# Design review: a nanobody against small ubiquitin-related modifier

Target, small ubiquitin-related modifier: MEKRGVRLQQQNRVPENCVDRSKNMSANDEDKKPAGDHINLKVKGQDGNEVFFRIKRSTQLKKLMNAYCDRQSVEINSIAFLFDGRRLRAEQTPDELEMEEGDEIDAMLHQTGGGIGF

Starting nanobody, numbered sequentially: QVQLVESGGGLVQPGGSLRLSCAASGFTFSNYVMGWFRQDPGKEREFVAALDSGTGITAYADSVKGRFTISRDNAKNTLYLQMNNPKPEDTAVYYCARGVYDYDDDIWVIDNYWGQGTQVTVSS

Predicted structure:
């Protein structure tokens, strides 16, 4: 059973004619407004897998980090995310870091346990 | 089992048109974000366009806006990419991909379910 939580969308709305979640009509937004509200980013793991994200430039990167870790079935504390060789912090945003379309974030495992015996 | 099978690639002249298809199976198509990506040999894969199959919301890379149109047919579980006025720089292997909309965080996440791709070559 896939948990998208969006089953409500199909059940509670009349999607064919009211696809106006299409904020998008007006949101043909994406075609008519300055391209800058959203950004496509790539997260690349050490194993070479890639996950692509489209997020708002004002979104805290914690949300991207959580989504990545959820898809990889790992804990967020076990992953260091790097941009331009610098470690990202969860509260930072693409705007604050001046990220550009298509930028790449590296996801690297910490040494698990950090040398902790217990 | 998730399967994505791309088709429709081939040789096209600049200024012509070509339509790519992606037949999807193994999931409820209308619950997902679907995307097109492309890759030249020796380069990294790049985003082309994506669409939320349920809502019809689209996004495009700047390099293809106004020329390419992403669409779908939910009854056939098929994603399309209409490529109008292609240019030589559009030459690449094109891949179909599945992603999700994370409603709580307002994020599209496109994972690595990819087919083998379909080659598009735009003659100069």
């Amino acid at each position: 059973m896939e948990k998208r939580g969006v089953r409500l969308q199909q059940q509670n709305r009349v999607p064919e004619n009211c696809v106006d979640r299409s904020k998008n009509m007006s949101a043909n937004d994406e075609d008519k407004k300055p391209a800058g509200d959203h950004i496509n980013l790539k997260v690349k793991g050490q194993d070479g897998n890639e996950v692509f994200f489209r997020i708002k430039r004002s979104t805290q990167l914690k949300k991207l980090m959580n989504a990545y870790c959820d898809r990889q079935s790992v804990e967020i504390n076990s992953i260091a995310f790097l941009f331009d060789g610098r470690r990202l912090r969860a509260e930072q945003t693409p705007d604050e870091l001046e990220m550009e379309e298509g930028d790449e974030i590296d996801a690297m495992l910490h040494q698990t346990g950090g040398g902790i015996g217990f | 089992q998730v399967q994505l099978v791309e088709s429709g690639g081939g040789l096209v002249q600049p200024g012509g048109s070509l339509r790519l298809s992606c037949a999807a199976s193994g999931f409820t198509f209308s619950n997902y974000v679907m995307g097109w990506f492309r890759q030249d040999p020796g380069k990294e894969r790049e985003f082309v366009a994506a669409l939320d199959s349920g809502t019809g919301i689209t996004a495009y890379a700047d390099s293809v806006k106004g020329r390419f149109t992403i669409s779908r047919d939910n009854a056939k579980n098929t994603l399309y990419l209409q490529m109008n006025n292609p240019k030589p720089e559009d030459t690449a292997v094109y891949y179909c991909a599945r992603g999700v909309y994370d409603y709580d965080d307002d994020i599209w996440v496109i994972d690595n379910y990819w087919g083998q791709g379909t080659q598009v070559t735009v003659s100069s």

All structures and binding outcomes here are a model's in silico predictions, not measurements.

## CDR3 along target Phe53 and Arg54

Step 1 applies S30H/V109D to the starting design. In the binder's CDR1, Ser30 has no lasting target contact, while Val109 in CDR3 rests against target Phe53 and Arg71. Computed binding goes down sharply, and the starting design remains the current lead. The variant has no reliable placement on the target. Aspartate could in principle pair with Arg71, but burying its charge against Phe53 is probably costly. A contribution from S30H cannot be excluded.

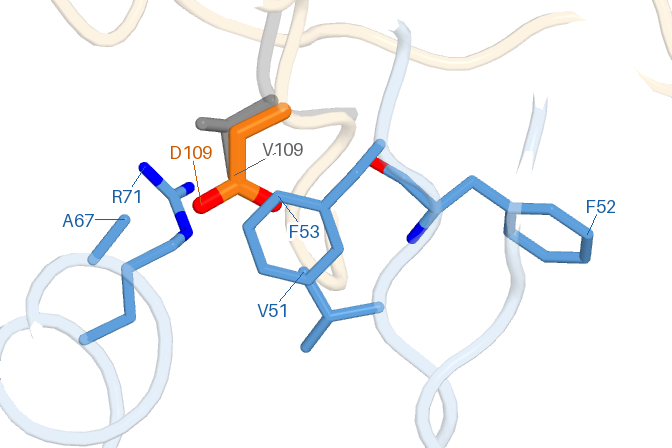
V109D overlaid on the earlier pose near target Phe53 and Arg71, with the old side chain gray, the new one orange and target residues blue. The close-ups each come from a single predicted structure, whose polar contacts are dashed; a bond that most other predictions lack is treated as absent in the text.

Step 2 is Y32L/W108I. Binder Tyr32, in CDR1, grazes target Arg4, and Trp108 lies against target Arg54, their backbones joined by a hydrogen bond. Computed binding goes down, so neither edit stays. Leu32 makes no steady contact, and Ile108 keeps both interactions with Arg54, but the pose shifts. Binder Ala59 leaves target Arg54 and binder Asp105 loses its salt bridge to target Lys63, while binder Tyr103 and Asp106 find new contacts. The broad tryptophan ring may help seat the loop, though its effect is not isolated.

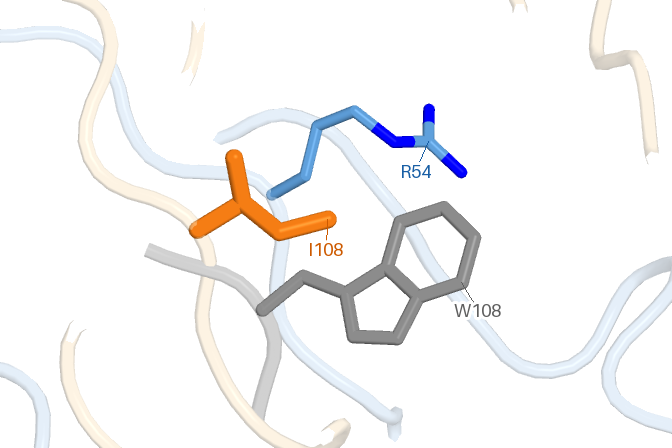
W108I beside target Arg54.

## CDR2 and the CDR3 contacts around the target helix

In step 3, T55F/I57D changes CDR2, where Thr55 has no regular partner and Ile57 only brushes target Arg21. The pair sends computed binding down and is dropped. The pose moves, and neither new residue holds a target contact, so the contacts leave the loss unexplained.

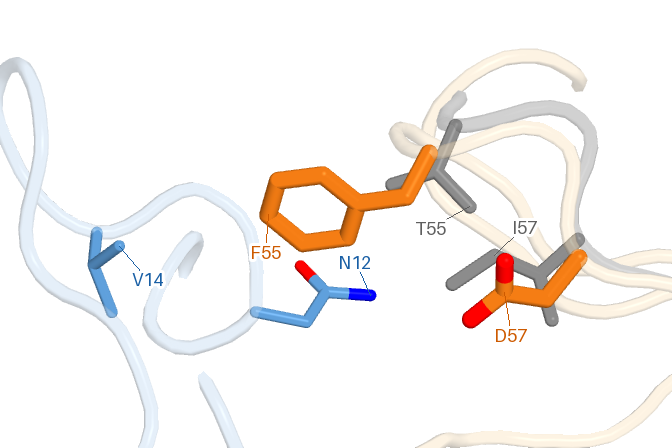
T55F/I57D near target Asn12 and Val14, with the old binder overlaid on the new pose.

Step 4 combines T55G/V109M, replacing the binder's unengaged Thr55 and the valine that meets target Phe53 and Arg71. Computed binding goes up, and this variant becomes the current lead. Gly55 stays clear of the target. Met109 keeps the valine's partners and adds target Val51 and Ala67, and in the shifted pose binder Asp106 meets target Lys56. A somewhat larger nonpolar side chain may suit this patch between strand and helix, but the gain could also come from the glycine.

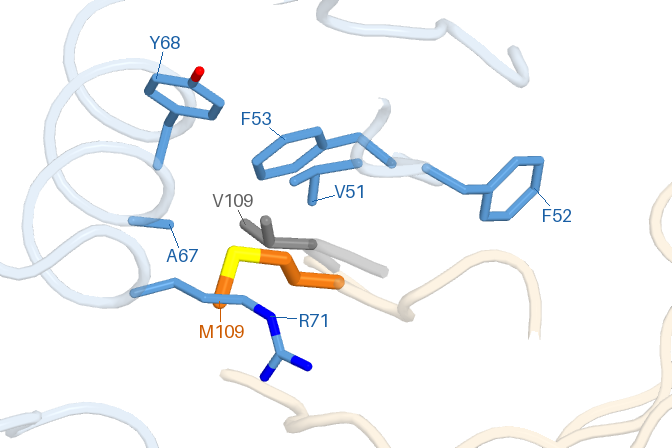
V109M among target Val51, Phe53, Ala67 and Arg71.

Step 5, Y101W/Y103F, exchanges two CDR3 tyrosines that have no persistent contact with the target. Computed binding goes down a long way, and the tyrosines stay. No dependable pose emerges, and lost contacts cannot account for the result. One or both tyrosines may support the shape of the loop.

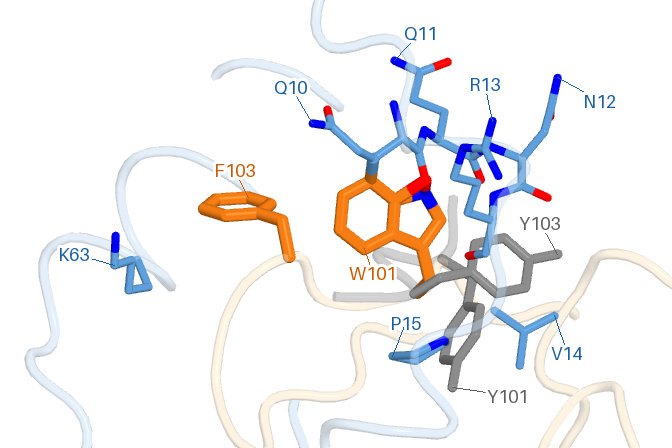
Y101W/Y103F with target Gln10 through Pro15 and Lys63.

Step 6 makes the single edit M109I, where the methionine touches target Val51, Phe53, Ala67 and Arg71. Computed binding holds about level, and the current lead keeps Met109. After a shift in pose, Ile109 reaches only Phe53 and Arg71, as valine did. Methionine's added contacts therefore appear dispensable, which makes them a weak explanation for step 4. A medium-sized nonpolar side chain seems to be enough.

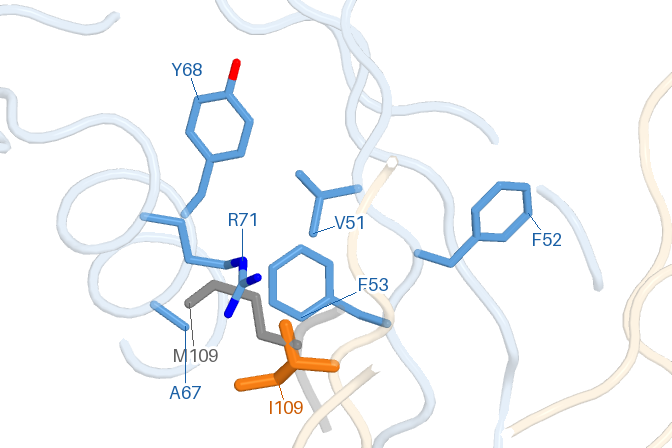
M109I with target Val51, Phe53, Ala67 and Arg71.

## CDR3 across target Arg54, Lys63 and Arg71

Step 7 pairs Y103L/W108Q. Binder Tyr103 has no stable partner, whereas Trp108 has both side-chain packing and a backbone hydrogen bond with target Arg54. Computed binding goes down steeply, and the pair is discarded. The model cannot place this variant with confidence. Glutamine can form the same backbone bond, so the likelier cause is the loss of an aromatic ring, either against the arginine or within the loop at 103.

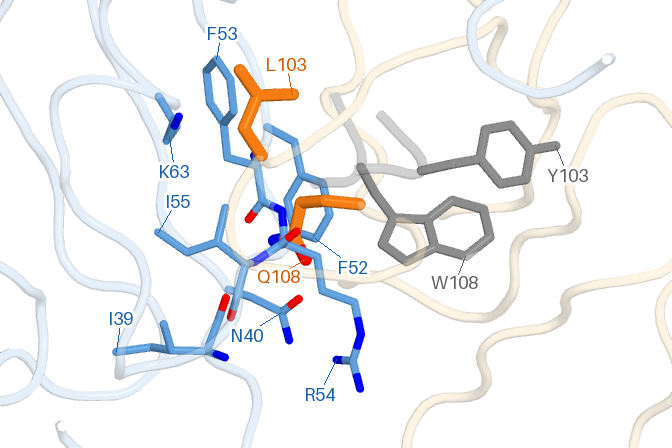
Y103L/W108Q on the earlier pose, with target Phe53, Arg54 and Lys63.

Step 8 introduces D105R/I107Q. Binder Asp105 forms a salt bridge with target Lys63, and Ile107 nestles among target Phe53, Ile55 and Lys63. With these edits computed binding goes far down, leaving the current lead unchanged. There is no trustworthy pose to inspect. Either edit could be responsible: arginine brings a positive charge toward the lysine, and glutamine puts a polar amide on a largely nonpolar surface.

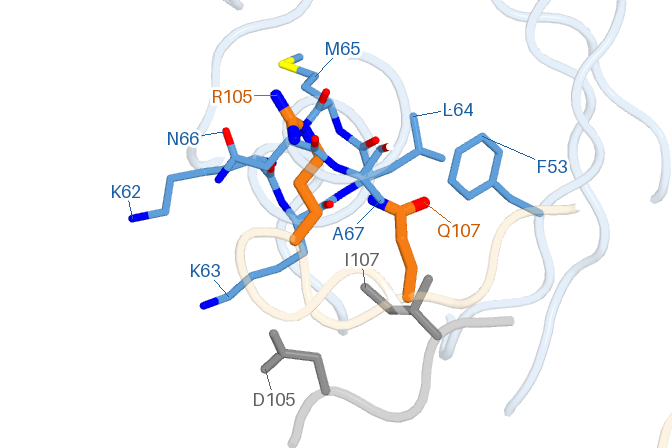
D105R/I107Q on the earlier pose, near target Phe53, Lys63 and Ala67.

For step 9 the edits are Y103N/M109W. Binder Tyr103 is free of steady contacts, and Met109 sits among target Val51, Phe53, Ala67 and Arg71. Computed binding goes down heavily, and neither edit is kept. No clear bound arrangement is found. Tryptophan may be too bulky for a site that accepts valine, isoleucine and methionine. However, Tyr103 is also replaced in steps 5 and 7, so its removal is another plausible cause.

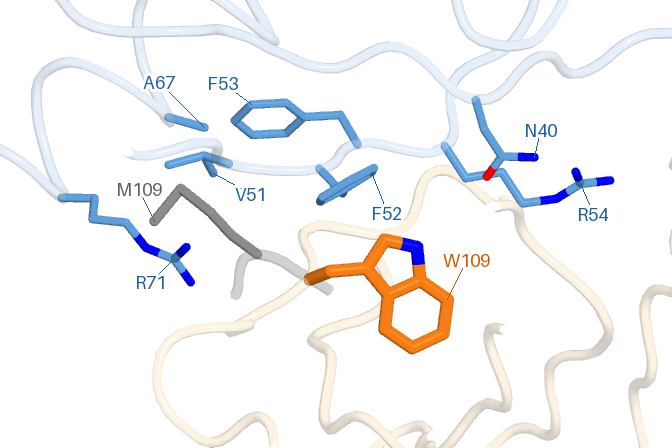
M109W with target Val51, Phe53, Ala67 and Arg71.

Step 10 moves along CDR3 with I110H/D111E. Ile110 shares a backbone hydrogen bond with target Phe52, and Asp111 makes a salt bridge to target Arg71. Here computed binding goes up, and both edits enter the current lead. The pose shifts, yet His110 and Glu111 make the same interactions as their predecessors. Glutamate's extra length may ease the pairing with arginine, or a ring may suit position 110, but the contacts do not separate these possibilities.

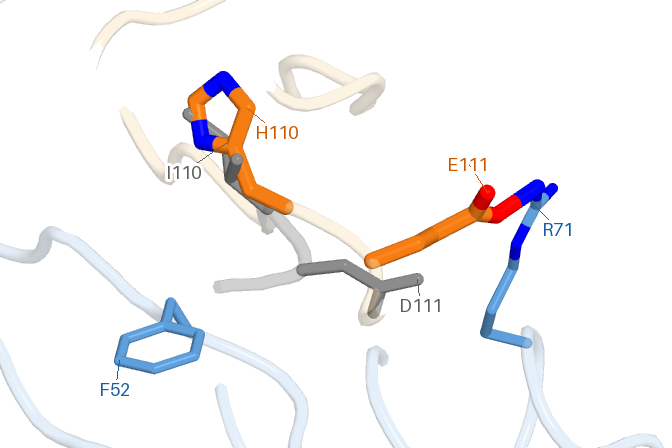
I110H/D111E with target Phe52 and Arg71, the old binder overlaid on the new pose.

## The target strand around Arg54 and its flanks

Step 11 tests Y32Q/W108E. Binder Tyr32 now has no consistent contact, and Trp108 still lies along target Arg54, bonded backbone to backbone. Computed binding goes down by a wide margin, so the current lead stands. The variant lacks a credible pose. Although glutamate offers the opposite charge to Arg54, that may be a poor substitute for a broad ring to lie against. The effect of Y32Q is not separated out.

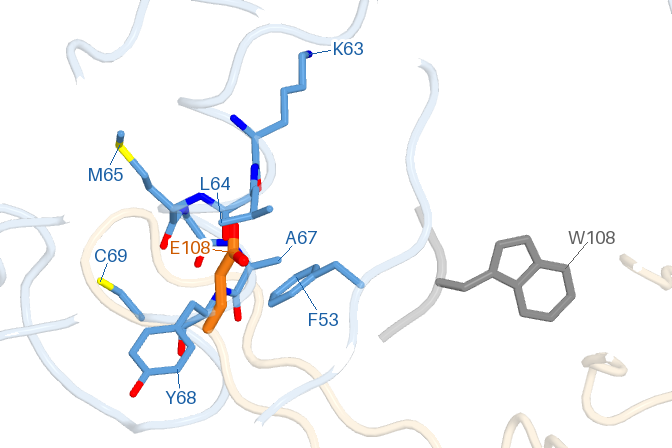
W108E on the earlier pose, with target Phe53 and Lys63 through Cys69.

Step 12 is D106L/N112L, both in CDR3. Asp106 hydrogen-bonds to target His38 and leans on target Lys56, while Asn112 touches target Glu50. The leucines take computed binding sharply down and are not retained. The binder's placement becomes uncertain. Both positions face polar or charged residues, where a side chain unable to form hydrogen bonds is probably a poor match, though either edit could dominate.

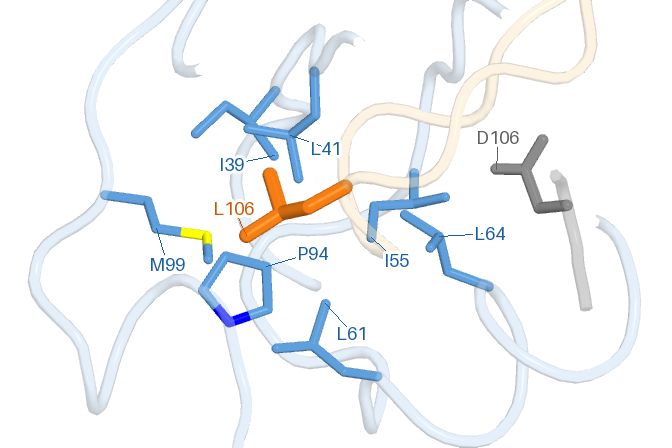
D106L on the earlier pose, with target Ile39, Leu41 and Ile55.

In step 13, A59D/W108N alters two binder residues that press on target Arg54: Ala59 from CDR2, and Trp108 with its additional backbone bond. Computed binding goes down severely, and both original residues remain. The prediction settles on no convincing pose. As in step 11, an acid offered to Arg54 does not rescue a design lacking the tryptophan, which suggests that close packing matters more here than charge.

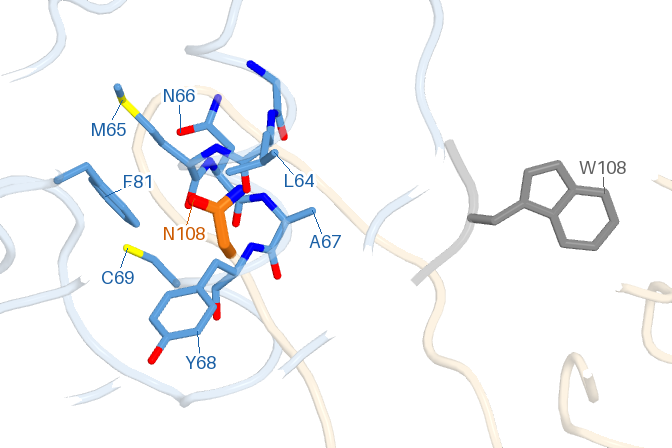
W108N on the earlier pose, with target Lys63 through Cys69 and Phe81.

## CDR3 and CDR1 near target Phe52 and Arg71

Step 14 brings in Y32D/N112Y. Binder Tyr32 has no settled partner, and Asn112 rests on target Glu50. Computed binding goes far down, and the variant is set aside. It adopts a different pose, in which Asp32 is unengaged and Tyr112 contacts target Arg13, Val14 and Phe52, with a hydrogen bond to the Val14 backbone. Tyrosine may be too large for the asparagine's place, with its new contacts reflecting a displaced binder, but this step alone cannot assign the loss.

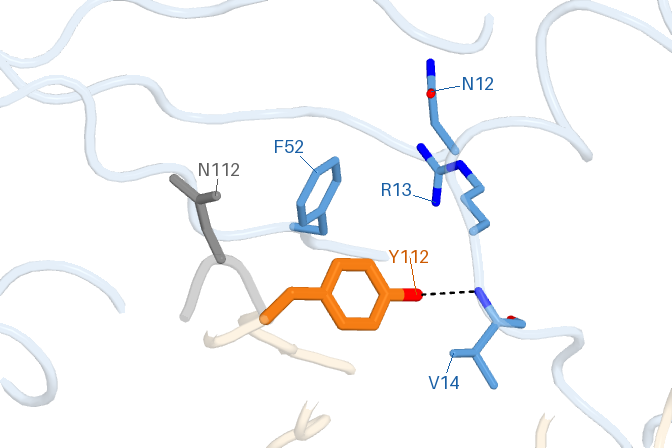
N112Y with target Arg13, Val14 and Phe52, the old binder overlaid on the new pose.

Step 15 makes only E111W, at the glutamate that forms a salt bridge with target Arg71. Computed binding goes down steeply, and Glu111 stays. No reliable complex is predicted. This loss belongs to a single position, where both aspartate and glutamate are accepted. Removing the charge is the likely cause, although tryptophan's bulk may add to it.

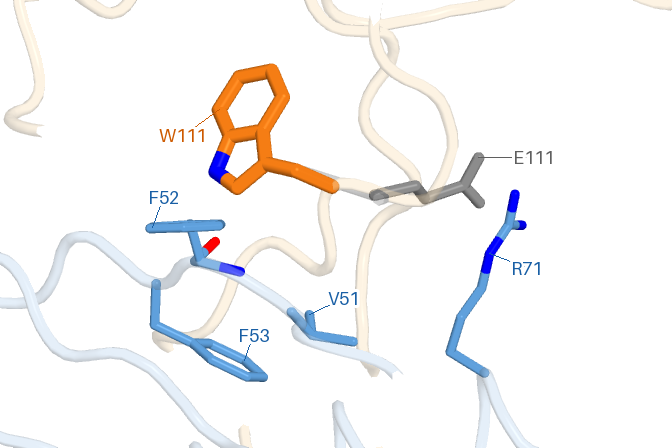
E111W on the earlier pose, near target Val51, Phe53 and Arg71.

Step 16 edits neighbors with W108F/M109N. Binder Trp108 engages target Arg54, and Met109 covers target Val51, Phe53, Ala67 and Arg71. Together the edits drive computed binding far down, and both are dropped. The pose is left unresolved. Asparagine is short and polar for the nonpolar patch, echoing the aspartate of step 1. Whether phenylalanine alone could replace Trp108 remains unknown.

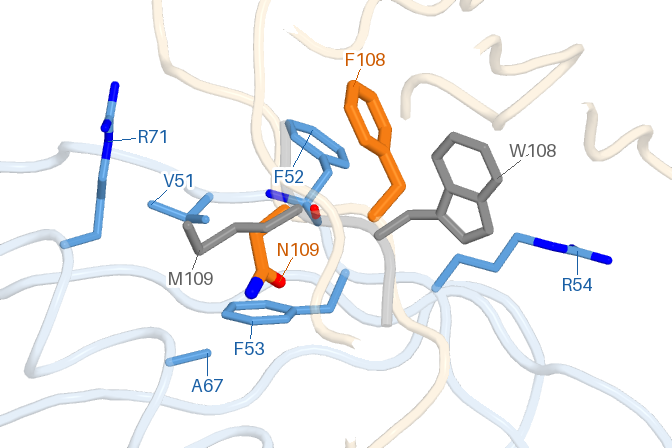
W108F/M109N on the earlier pose, with target Phe53, Arg54, Ala67 and Arg71.

Step 17 is H110F, at the histidine whose backbone bonds to target Phe52. Computed binding goes up, and Phe110 joins the current lead. It makes the same backbone hydrogen bond and adds no target contact, so the contacts do not explain the gain, though it belongs to this edit. The more hydrophobic ring may pack better within the nanobody and steady CDR3.

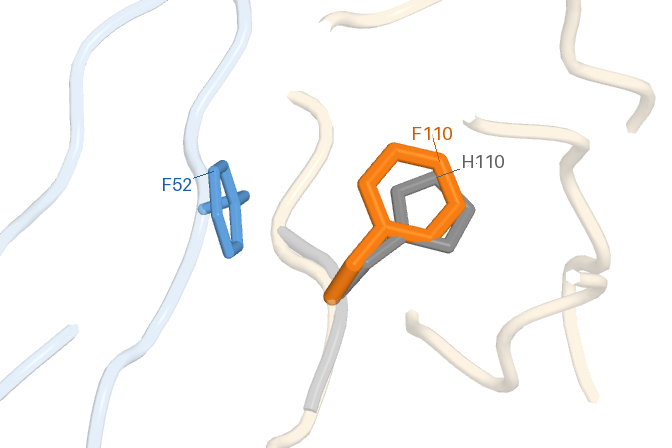
H110F beside target Phe52.

Step 18 tries Y32D alone, at a CDR1 tyrosine that now just skims target Arg71. Computed binding is essentially unchanged, and the current lead keeps Tyr32. Asp32 forms no lasting contact. This tolerance points to N112Y as the main problem in step 14. Less directly, since the substitutions at 32 differ, it also implicates the loss of Trp108 in steps 2 and 11.

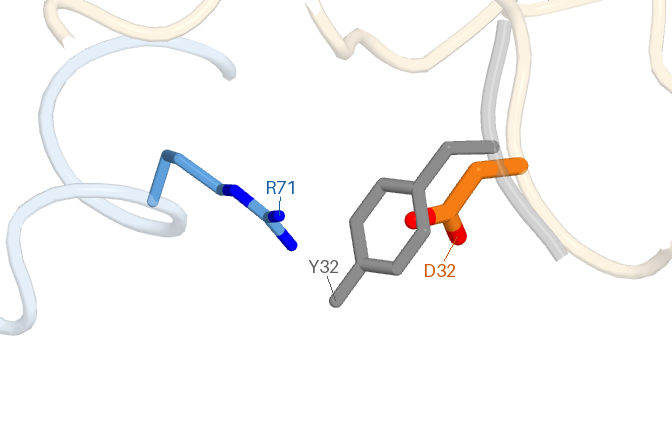
Y32D with target Arg71.

## The whole interface

The best design comes from step 17 and carries T55G/V109M/I110F/D111E. Its computed binding is far above that of the start, and its interface is predicted with confidence.

Final sequence: QVQLVESGGGLVQPGGSLRLSCAASGFTFSNYVMGWFRQDPGKEREFVAALDSGGGITAYADSVKGRFTISRDNAKNTLYLQMNNPKPEDTAVYYCARGVYDYDDDIWMFENYWGQGTQVTVSS

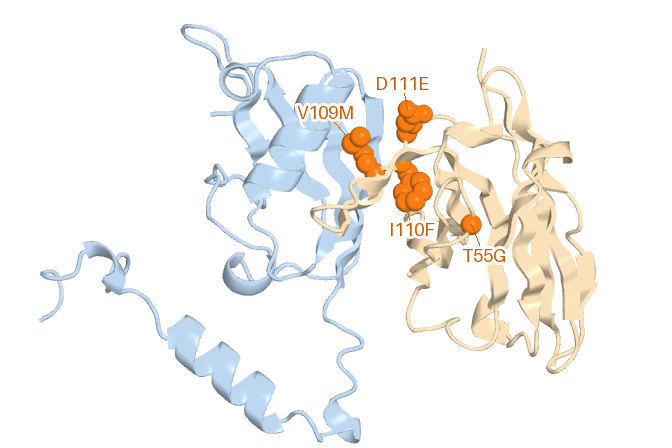
The final complex, with the target pale blue, the binder pale orange and side chains that differ from the start as orange spheres.

The predictions favor a binder that lays CDR3 residues 105 to 112 along the target's Phe52 to Arg54 strand and the adjacent helix, with backbone hydrogen bonds from positions 108 and 110. Outside that loop, binder Phe37, Arg45 and Trp114 surround target Phe52, binder Phe47 and Ala59 meet target Arg54, and binder Glu44 pairs with target Lys42. The framework positions among these are untested.

In the middle of the CDR3 stretch, the favored side chains are nonpolar: isoleucine at 107, tryptophan at 108, methionine or isoleucine at 109, and phenylalanine at 110. Acids at 105 and 111 flank them, facing target Lys63 and Arg71. Small polar residues at 106 and 112 hydrogen-bond to target His38 and Asn49. Single edits support the preferences at 109, 110 and 111, while the others rest on paired edits and are less certain.

The predictions argue against polar or very bulky residues at binder position 109, polar ones at 107 or 108, removal of the flanking acids, and large hydrophobic groups at 106 or 112. They also favor keeping Tyr101 and Tyr103, since every variant that replaces either loses much of its computed binding, even though neither holds a steady target contact in the final design.